User: The target is a HicB family antitoxin from *Dehalococcoides mccartyi*, and the binder to improve is a 73-residue minibinder.
Target sequence: MKDPVMYITLTHKIHKEGRLWVGICEELGTSAYGRTVDEVEEQLTEAVCLHLNTLEDVQESERFFKENNIVLHHIKPRQEKVSITVDEASDGATFFRPYVQSIPVFAGC
Starting binder sequence: MDEKLRLVYELAKRYGNEPLAAFAVGLAKSLRRGEDERAEREFRRLFEAQARRSYRSPSSFEELVRRIRRILS

Folding the sequences together gives this model.
């Protein structure tokens, strides 16, 4: 019998700074950079997975989610979309990519 | 929970950068297993990404490694 799977919503913001693309998971604060949007997304996805798994390993997930106002859902939330160009024209586009992430990570992955 | 990994987490939290604290624990686990080359490849880039966004990060990846090894020893 496994613990119930919970869900959180994550947003990856990807934008260009100089000749590099920079990604931030807004809810977790996790960052990555790369030469292309695809590279940043790959790096950011791996970094987020490591971040969440580590929080579980050190038993800090509940504290972290509470302190950062991260809502855990019992039912998979409807995934928001869209990647849109937002506000300032920072040398191109800013992408916002939504994710629904299962908790614990290994339960859904 | 392993108390040394908890100390690594608490040390790294003092930099005011939660992702860095998580990555420091991952780095510590690799170093404890003697996986030094893997630790370098996987965690240097992650450290650099987080450190760009923090005023209080360690001065270098090498300094972070030294502090972690001190805790693990």
């Amino acid at each position: 019998m496994k613990d119930p799977v919970m869900y959180i919503t994550l947003t990856h913001k990807i934008h260009k700074e100089g000749r590099l693309w920079v990604g931030i998971c807004e809810e977790l604060g996790t960052s990555a950079y790369g030469r292309t949007v695809d590279e940043v997304e790959e790096q950011l996805t791996e970094a987020v997975c490591l971040h969440l798994n580590t929080l579980e390993d050190v038993q800090e997930s509940e504290r972290f989610f509470k302190e950062n106002n991260i809502v855990l859902h019992h039912i998979k939330p409807r995934q928001e979309k869209v990647s849109i160009t937002v506000d300032e024209a920072s040398d191109g586009a800013t992408f916002f990519r939504p994710y629904v992430q299962s908790i614990p990570v290994f339960a859904g992955c | 929970m392993d108390e040394k990994l908890r100390l690594v987490y608490e040390l790294a939290k003092r930099y005011g950068n939660e992702p860095l604290a998580a990555f420091a624990v991952g780095l510590a686990k690799s170093l404890r297993r003697g996986e030094d080359e893997r630790a370098e490849r996987e965690f240097r880039r992650l450290f650099e990404a987080q450190a760009r966004r923090s005023y209080r990060s360690p001065s270098s990846f090498e300094e972070l490694v030294r502090r972690i090894r001190r805790i693990l020893s």
Where does the binder sit?

Expert: Its three helices cover one face of the target. That face combines a helix running from Glu39 to Leu55, a strand from Gly29 to Gly34, and a second helix carrying Glu60, Arg63, Phe64 and Glu67. Greasy patches lie among many charges, most of them acidic. The structures and binding outcomes discussed here all come from a structure prediction model; none has been measured in a laboratory.

User: Take a mutant with two replacements, leucine 5 to glutamate in helix 1 and alanine 39 to valine in helix 3. What happens?

Expert: Together they are predicted to diminish binding sharply, so the starting design remains the best design so far. Neither original residue has a steady contact with the target, and the mutant has no dependable placement from which to read new ones. The contacts therefore don't explain the loss. One possibility is that a charge at position 5 disturbs the binder's own packing, but the pair can't be separated.

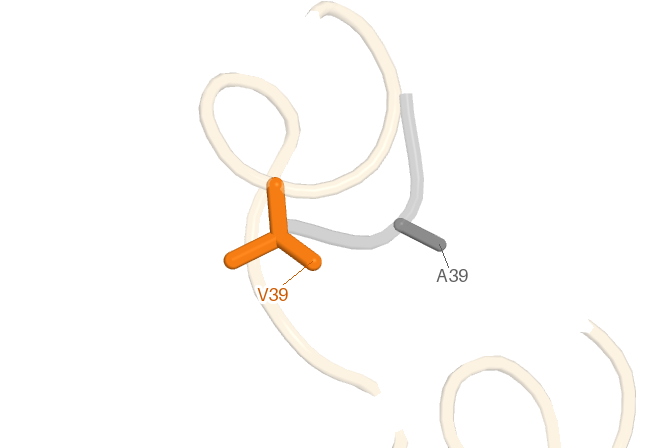
Alanine 39 to valine on the binder, old side chain in gray and new one in orange, with no target residue (these would be blue) close enough to be drawn. The close-ups each come from a single predicted structure, whose polar contacts are dashed; some don't hold up in repeat predictions, and the text doesn't count them.

User: What if methionine 1, in the loop at the start, and glutamine 50, in helix 3, both become glutamate?

Expert: Binding is predicted to diminish, though not drastically, and the mutant is set aside. Met1 rests against the target's Val58, and Glu1 loses that contact. Glu50 still hydrogen-bonds to the backbone of the target's Ser31 and adds a bond to its side chain. Elsewhere, the binder's Arg52 loses its salt bridge with the target's Glu17. Losing a greasy contact and a charge pair may outweigh the extra hydrogen bond.

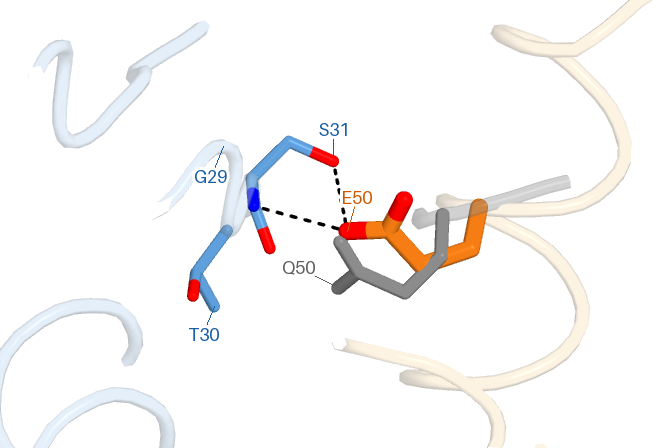
Glutamine 50 to glutamate, near target residues Gly29, Thr30 and Ser31.

User: Next is a single replacement in helix 3, glutamate 42 to arginine. Does reversing the charge matter?

Expert: It does: the replacement is predicted to boost binding, and this mutant becomes the best design so far. Glu42 has no steady contact with the target, whereas Arg42 forms a salt bridge with the target's Glu46. The likely reason is simple charge matching, a positive side chain facing an acidic one.

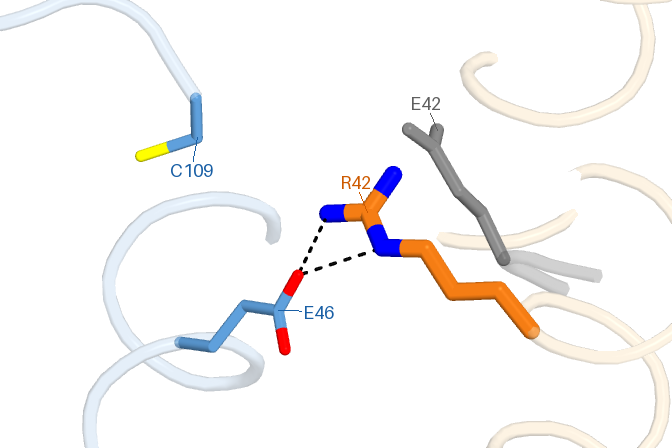
Glutamate 42 to arginine, near target residues Glu46 and Cys109.

User: Keeping Arg42, consider alanine 22 to glutamate in helix 2 with arginine 53 to leucine in the loop after helix 3.

Expert: This pair is predicted to diminish binding severely, and it is not kept. Ala22 sits against the target's His51 and Thr54, while Arg53 only grazes Glu17, Val22 and Ser31. The mutant has no reliable placement, so its new contacts can't be read. A larger, charged side chain may suit the close contact at position 22 poorly, but the pair doesn't show which replacement does the harm.

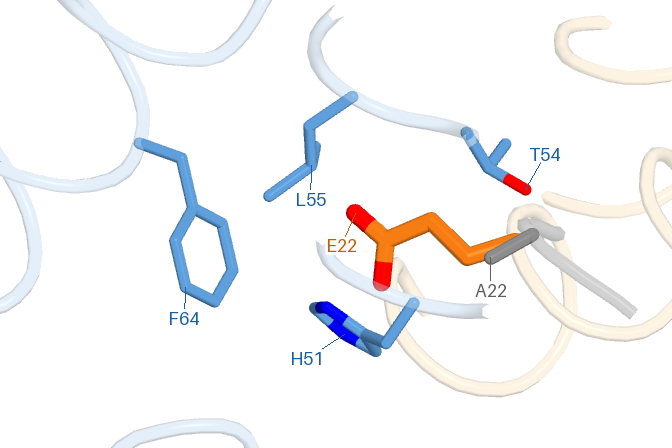
Alanine 22 to glutamate, near target residues His51, Thr54, Leu55 and Phe64.

User: How about two changes in helix 3, arginine 42 to tyrosine and glutamine 50 to serine?

Expert: A large drop is expected: the mutant is predicted to diminish binding strongly, and Arg42 and Gln50 stay. Tyr42 only grazes the target's Glu46, so the salt bridge is gone. Gln50 hydrogen-bonds to the backbone of the target's Gly29 and Ser31 and rests on Thr30; Ser50 keeps just a slight touch on Ser31. Tyrosine lacks arginine's charge and serine is shorter than glutamine, which may explain the combined loss.

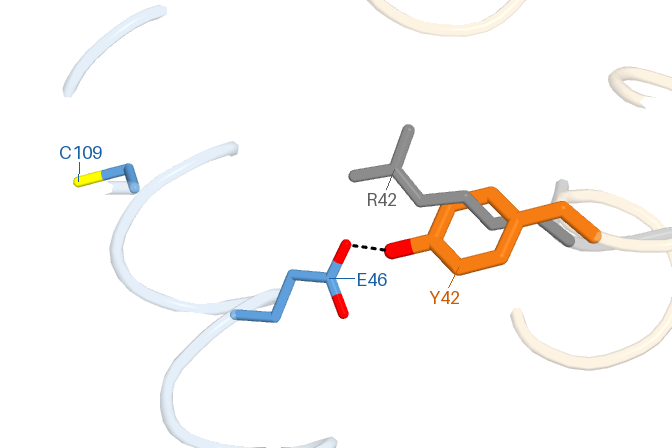
Arginine 42 to tyrosine, near target residues Glu46 and Cys109.

User: Now two neighbors in helix 2, alanine 22 to isoleucine and phenylalanine 23 to tyrosine. Does more bulk plus a hydroxyl help?

Expert: Binding is predicted to diminish, so the best design so far is unchanged. Yet Ile22 keeps the contacts with the target's His51 and Thr54 and adds Leu50 and Leu55. Tyr23 gains a hydrogen bond to Thr30 and still touches Leu50, but loses Ala47, as does the binder's Leu46. On balance the contacts don't account for the result; a longer contact list is no guarantee of better predicted binding.

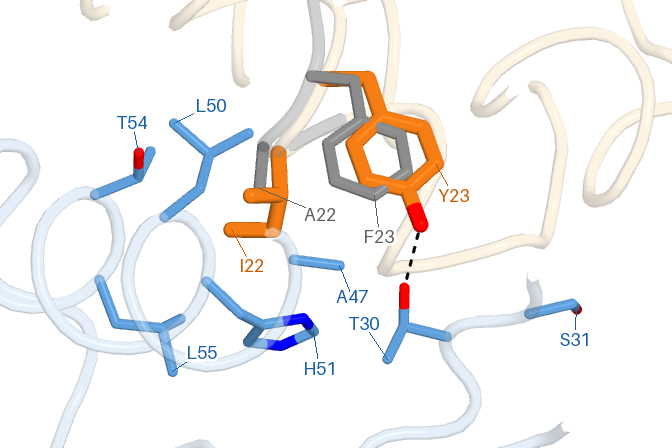
Alanine 22 to isoleucine and phenylalanine 23 to tyrosine, near target residues Thr30, Ala47, Leu50, His51 and Thr54.

User: And glutamate 18 to lysine on its own, also in helix 2?

Expert: That replacement is predicted to diminish binding, and Glu18 is retained. Glu18 forms a salt bridge with the target's Arg63 and lies against Phe64. Lys18 keeps only the Phe64 contact. Since lysine and arginine are both positive, they can't form that pair, which probably explains the drop. The binder's Tyr9 also loses its hydrogen bond to Arg63, and a few added greasy contacts elsewhere don't make up for it.

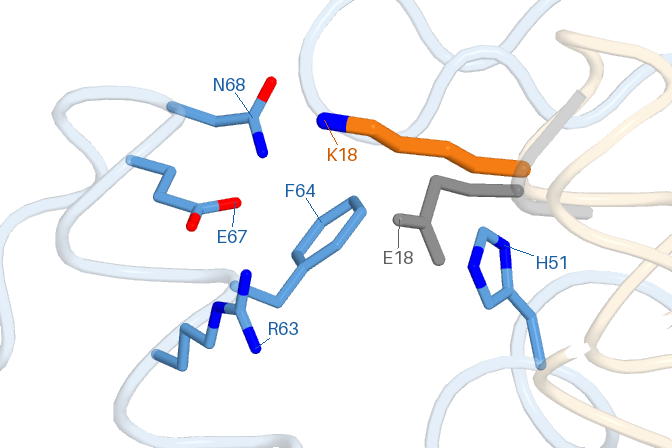
Glutamate 18 to lysine, near target residues His51, Arg63, Phe64 and Glu67.

User: Back to position 22, this time alanine to serine, together with glycine 26 to glutamine one turn further along helix 2.

Expert: The two together are predicted to boost binding, and both are carried forward in the new best design so far. Ser22 keeps Ala22's contacts with the target's His51 and Thr54 and adds a hydrogen bond to His51; its backbone also bonds to Thr54. Gly26 has no steady contact, while Gln26 rests on Leu50 and hydrogen-bonds to Thr54. Small and polar seems to suit position 22, and a longer polar side chain position 26, though neither is tested alone here.

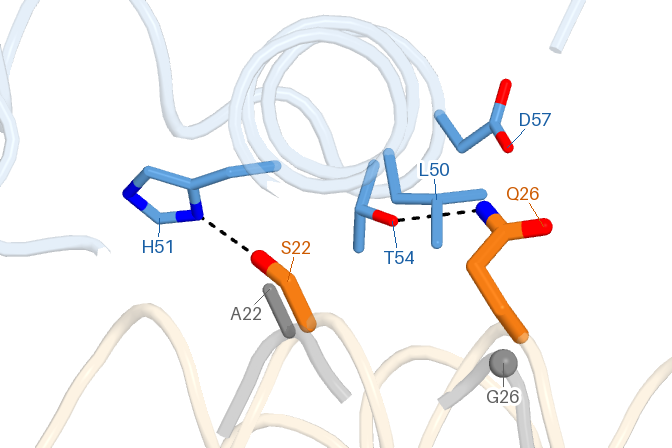
Alanine 22 to serine and glycine 26 to glutamine, near target residues Leu50, His51, Thr54 and Asp57.

User: What does proline 19 to glycine do, near the start of helix 2?

Expert: It is predicted to diminish binding greatly, so Pro19 stays. Pro19 rests on the target's Gly29, Thr30 and His51, bridging strand and helix. Gly19 barely reaches Thr30 and His51. Glycine has no side chain to fill that space, the likeliest reason for the loss. Contacts made by the binder's Met1 and Gln50 weaken too.

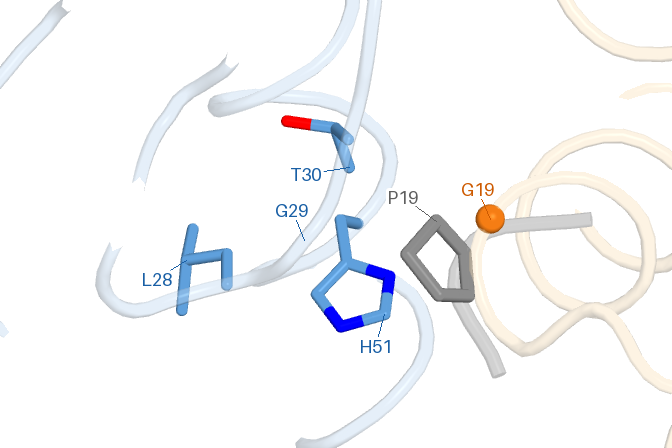
Proline 19 to glycine, near target residues Gly29, Thr30 and His51.

User: Then phenylalanine 23 to leucine in helix 2, paired with arginine 53 to glycine in the loop?

Expert: This mutant is predicted to boost binding, and it becomes the best design so far. The contacts alone would not suggest it. Phe23 sits on the target's Ala47 and Leu50, while Leu23 only grazes Leu50. Arg53 touches Ile24 and Ser31 and hydrogen-bonds to Ser31; Gly53 has no steady contact. Small gains appear elsewhere, with the binder's Leu46 meeting Glu46 and Ala49 meeting Ser31, but the benefit remains largely unexplained and can't be assigned to either replacement.

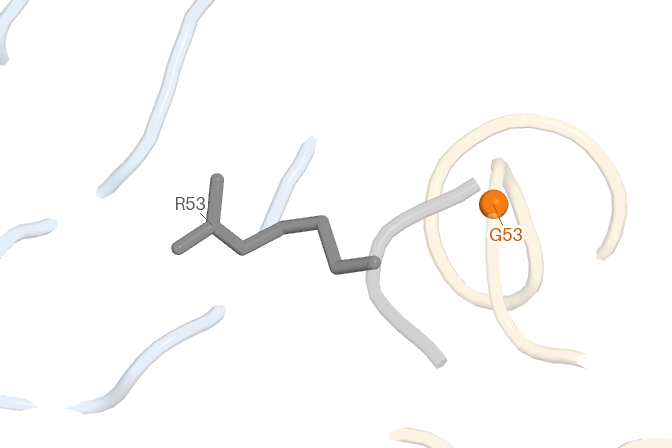
Arginine 53 to glycine, with no target residue close enough to be drawn.

User: On that design, try glutamate 18 to asparagine and glutamine 50 to alanine.

Expert: The prediction is a steep loss: the pair is expected to diminish binding strongly and is rejected. Glu18 gives up its salt bridge with the target's Arg63, and Asn18 only brushes His51 and Phe64. Gln50 loses its hydrogen bonds to the backbone of Gly29 and Ser31 and its contact with Thr30; Ala50 replaces none of them. Asparagine is uncharged and alanine can't hydrogen-bond through its side chain, so both may contribute.

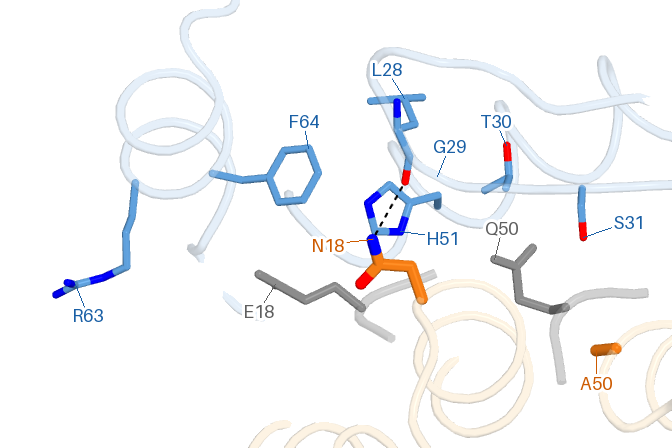
Glutamate 18 to asparagine and glutamine 50 to alanine, near target residues Gly29, Thr30, Ser31, Arg63 and Phe64.

User: What about alanine 49 to threonine at the end of helix 3, with arginine 52 to tyrosine in the loop beyond?

Expert: They are predicted to diminish binding, and neither is adopted. Thr49 keeps all of Ala49's contacts, with the target's Ser31, Ala32 and Tyr33. Arg52 loses its salt bridge with Glu17, and Tyr52 finds no steady contact. The binder's Glu48 and Gln50 lose hydrogen bonds as well. The missing positive charge at 52 is a plausible cause, but threonine 49 isn't cleared, because the two come together.

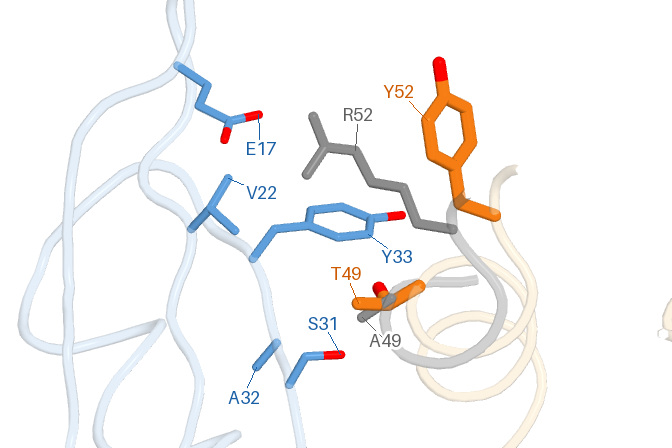
Alanine 49 to threonine and arginine 52 to tyrosine, near target residues Glu17, Ser31, Ala32 and Tyr33.

User: Could an aromatic work at position 26, glutamine to tyrosine?

Expert: It is predicted to leave binding about the same, so Gln26 stays in place. Gln26 rests on the target's Leu50 and hydrogen-bonds to Thr54. Tyr26 keeps Leu50, trades the Thr54 bond for one to Asn53, and adds contacts with Asn53 and Cys109. Both side chains combine a polar group with enough reach to touch Leu50, which may be why they come out level.

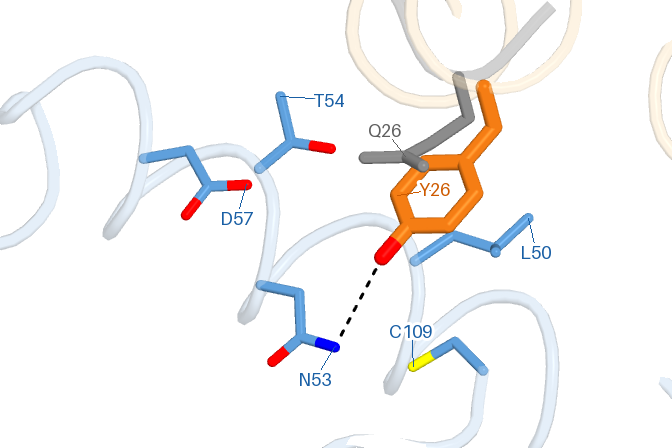
Glutamine 26 to tyrosine, near target residues Leu50, Asn53, Thr54 and Cys109.

User: Next, two shorter polar residues: glutamate 18 to serine and arginine 52 to threonine.

Expert: Binding is predicted to diminish heavily, and the best design so far keeps both charges. Ser18 still touches the target's Phe64 but has no salt bridge with Arg63. Thr52 has no steady contact, so the salt bridge with Glu17 goes too. Losing two charge pairs at once probably accounts for much of the fall, without showing how much each one matters.

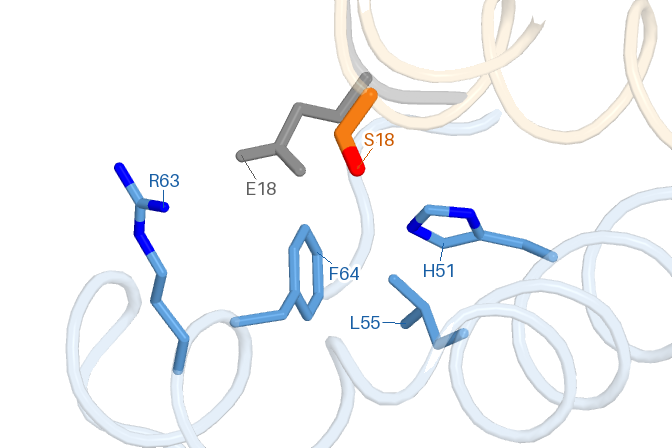
Glutamate 18 to serine, near target residues His51, Leu55, Arg63 and Phe64.

User: Is the charge at position 45 equally important? Consider arginine 45 to glutamine in helix 3.

Expert: Apparently not: the replacement is predicted to leave binding essentially unchanged, and Arg45 is kept. Arg45 forms a salt bridge with the target's Glu39, hydrogen-bonds to the backbone of Tyr33 and rests on Tyr33. Gln45 loses only the salt bridge. That pair seems to add little here, perhaps because the Tyr33 contacts do most of the work.

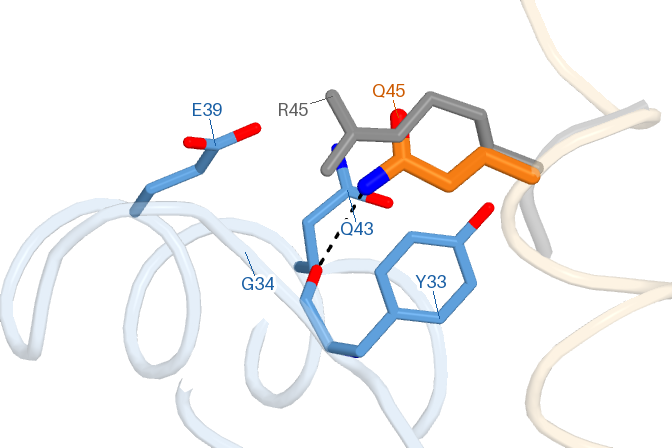
Arginine 45 to glutamine, near target residues Tyr33, Gly34, Glu39 and Gln43.

User: And arginine 6 to asparagine in helix 1, with leucine 46 to phenylalanine in helix 3?

Expert: No real change is predicted in binding, so the best design so far stands. Arg6 forms a salt bridge with the target's Glu60 and hydrogen-bonds to the backbone of Val58; Asn6 only rests on Val58. Leu46 touches Glu46, whereas the larger Phe46 reaches Gln43, Glu46, Ala47 and Leu50. Losses at one position may offset gains at the other, but the pair can't confirm that.

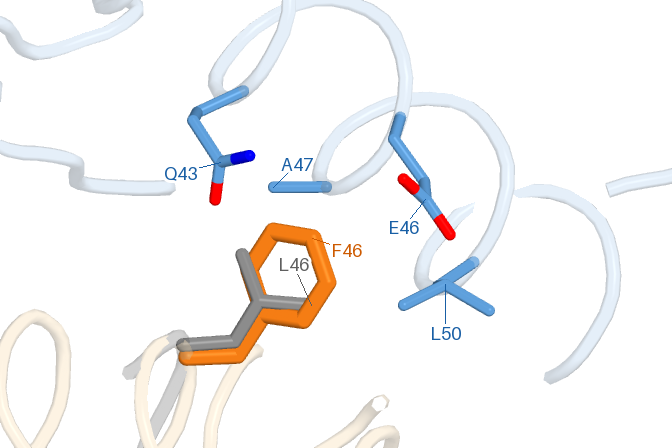
Leucine 46 to phenylalanine, near target residues Gln43, Glu46, Ala47 and Leu50.

User: Which design comes out on top overall?

Expert: The one carrying Ser22, Leu23, Gln26, Arg42 and Gly53. It is predicted to boost binding greatly over the starting design, with a confidently modelled interface.
Final binder sequence: MDEKLRLVYELAKRYGNEPLASLAVQLAKSLRRGEDERAERRFRRLFEAQARGSYRSPSSFEELVRRIRRILS

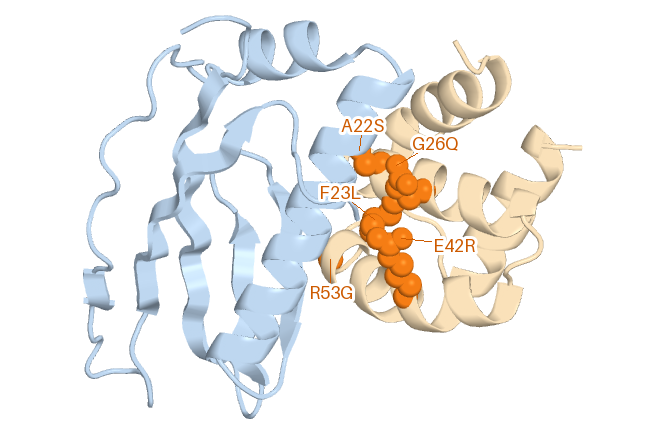
The whole final complex, target in pale blue and binder in pale orange, with the side chains that differ from the start as orange spheres.

User: So what does this target want from a binder?

Expert: The predictions favor matched charges first. An acidic residue at 18 suits Arg63: lysine alone weakens predicted binding, and asparagine and serine do so in pairs. Arginine at 42 suits Glu46, and its gain over glutamate is seen in isolation. Arginine at 52, facing Glu17, also looks valuable, though its replacements are tested only in pairs.

Shape and polarity come next. Proline at 19 fills a spot that glycine leaves empty. Glutamine at 50 reaches the strand's backbone; glutamate, serine and alanine there all appear in weaker mutants, always alongside another change. At 22, small serine does well together with glutamine 26, while glutamate and isoleucine feature in losing pairs. Position 26 accepts glutamine or tyrosine, and 45 accepts arginine or glutamine.

Leucine 23 and glycine 53 are favored as a pair, for reasons the contacts don't reveal. What to avoid is clearer: a positive charge facing Arg63, the loss of the pairing with Glu46, an empty space at 19, and judging a design by its number of contacts alone.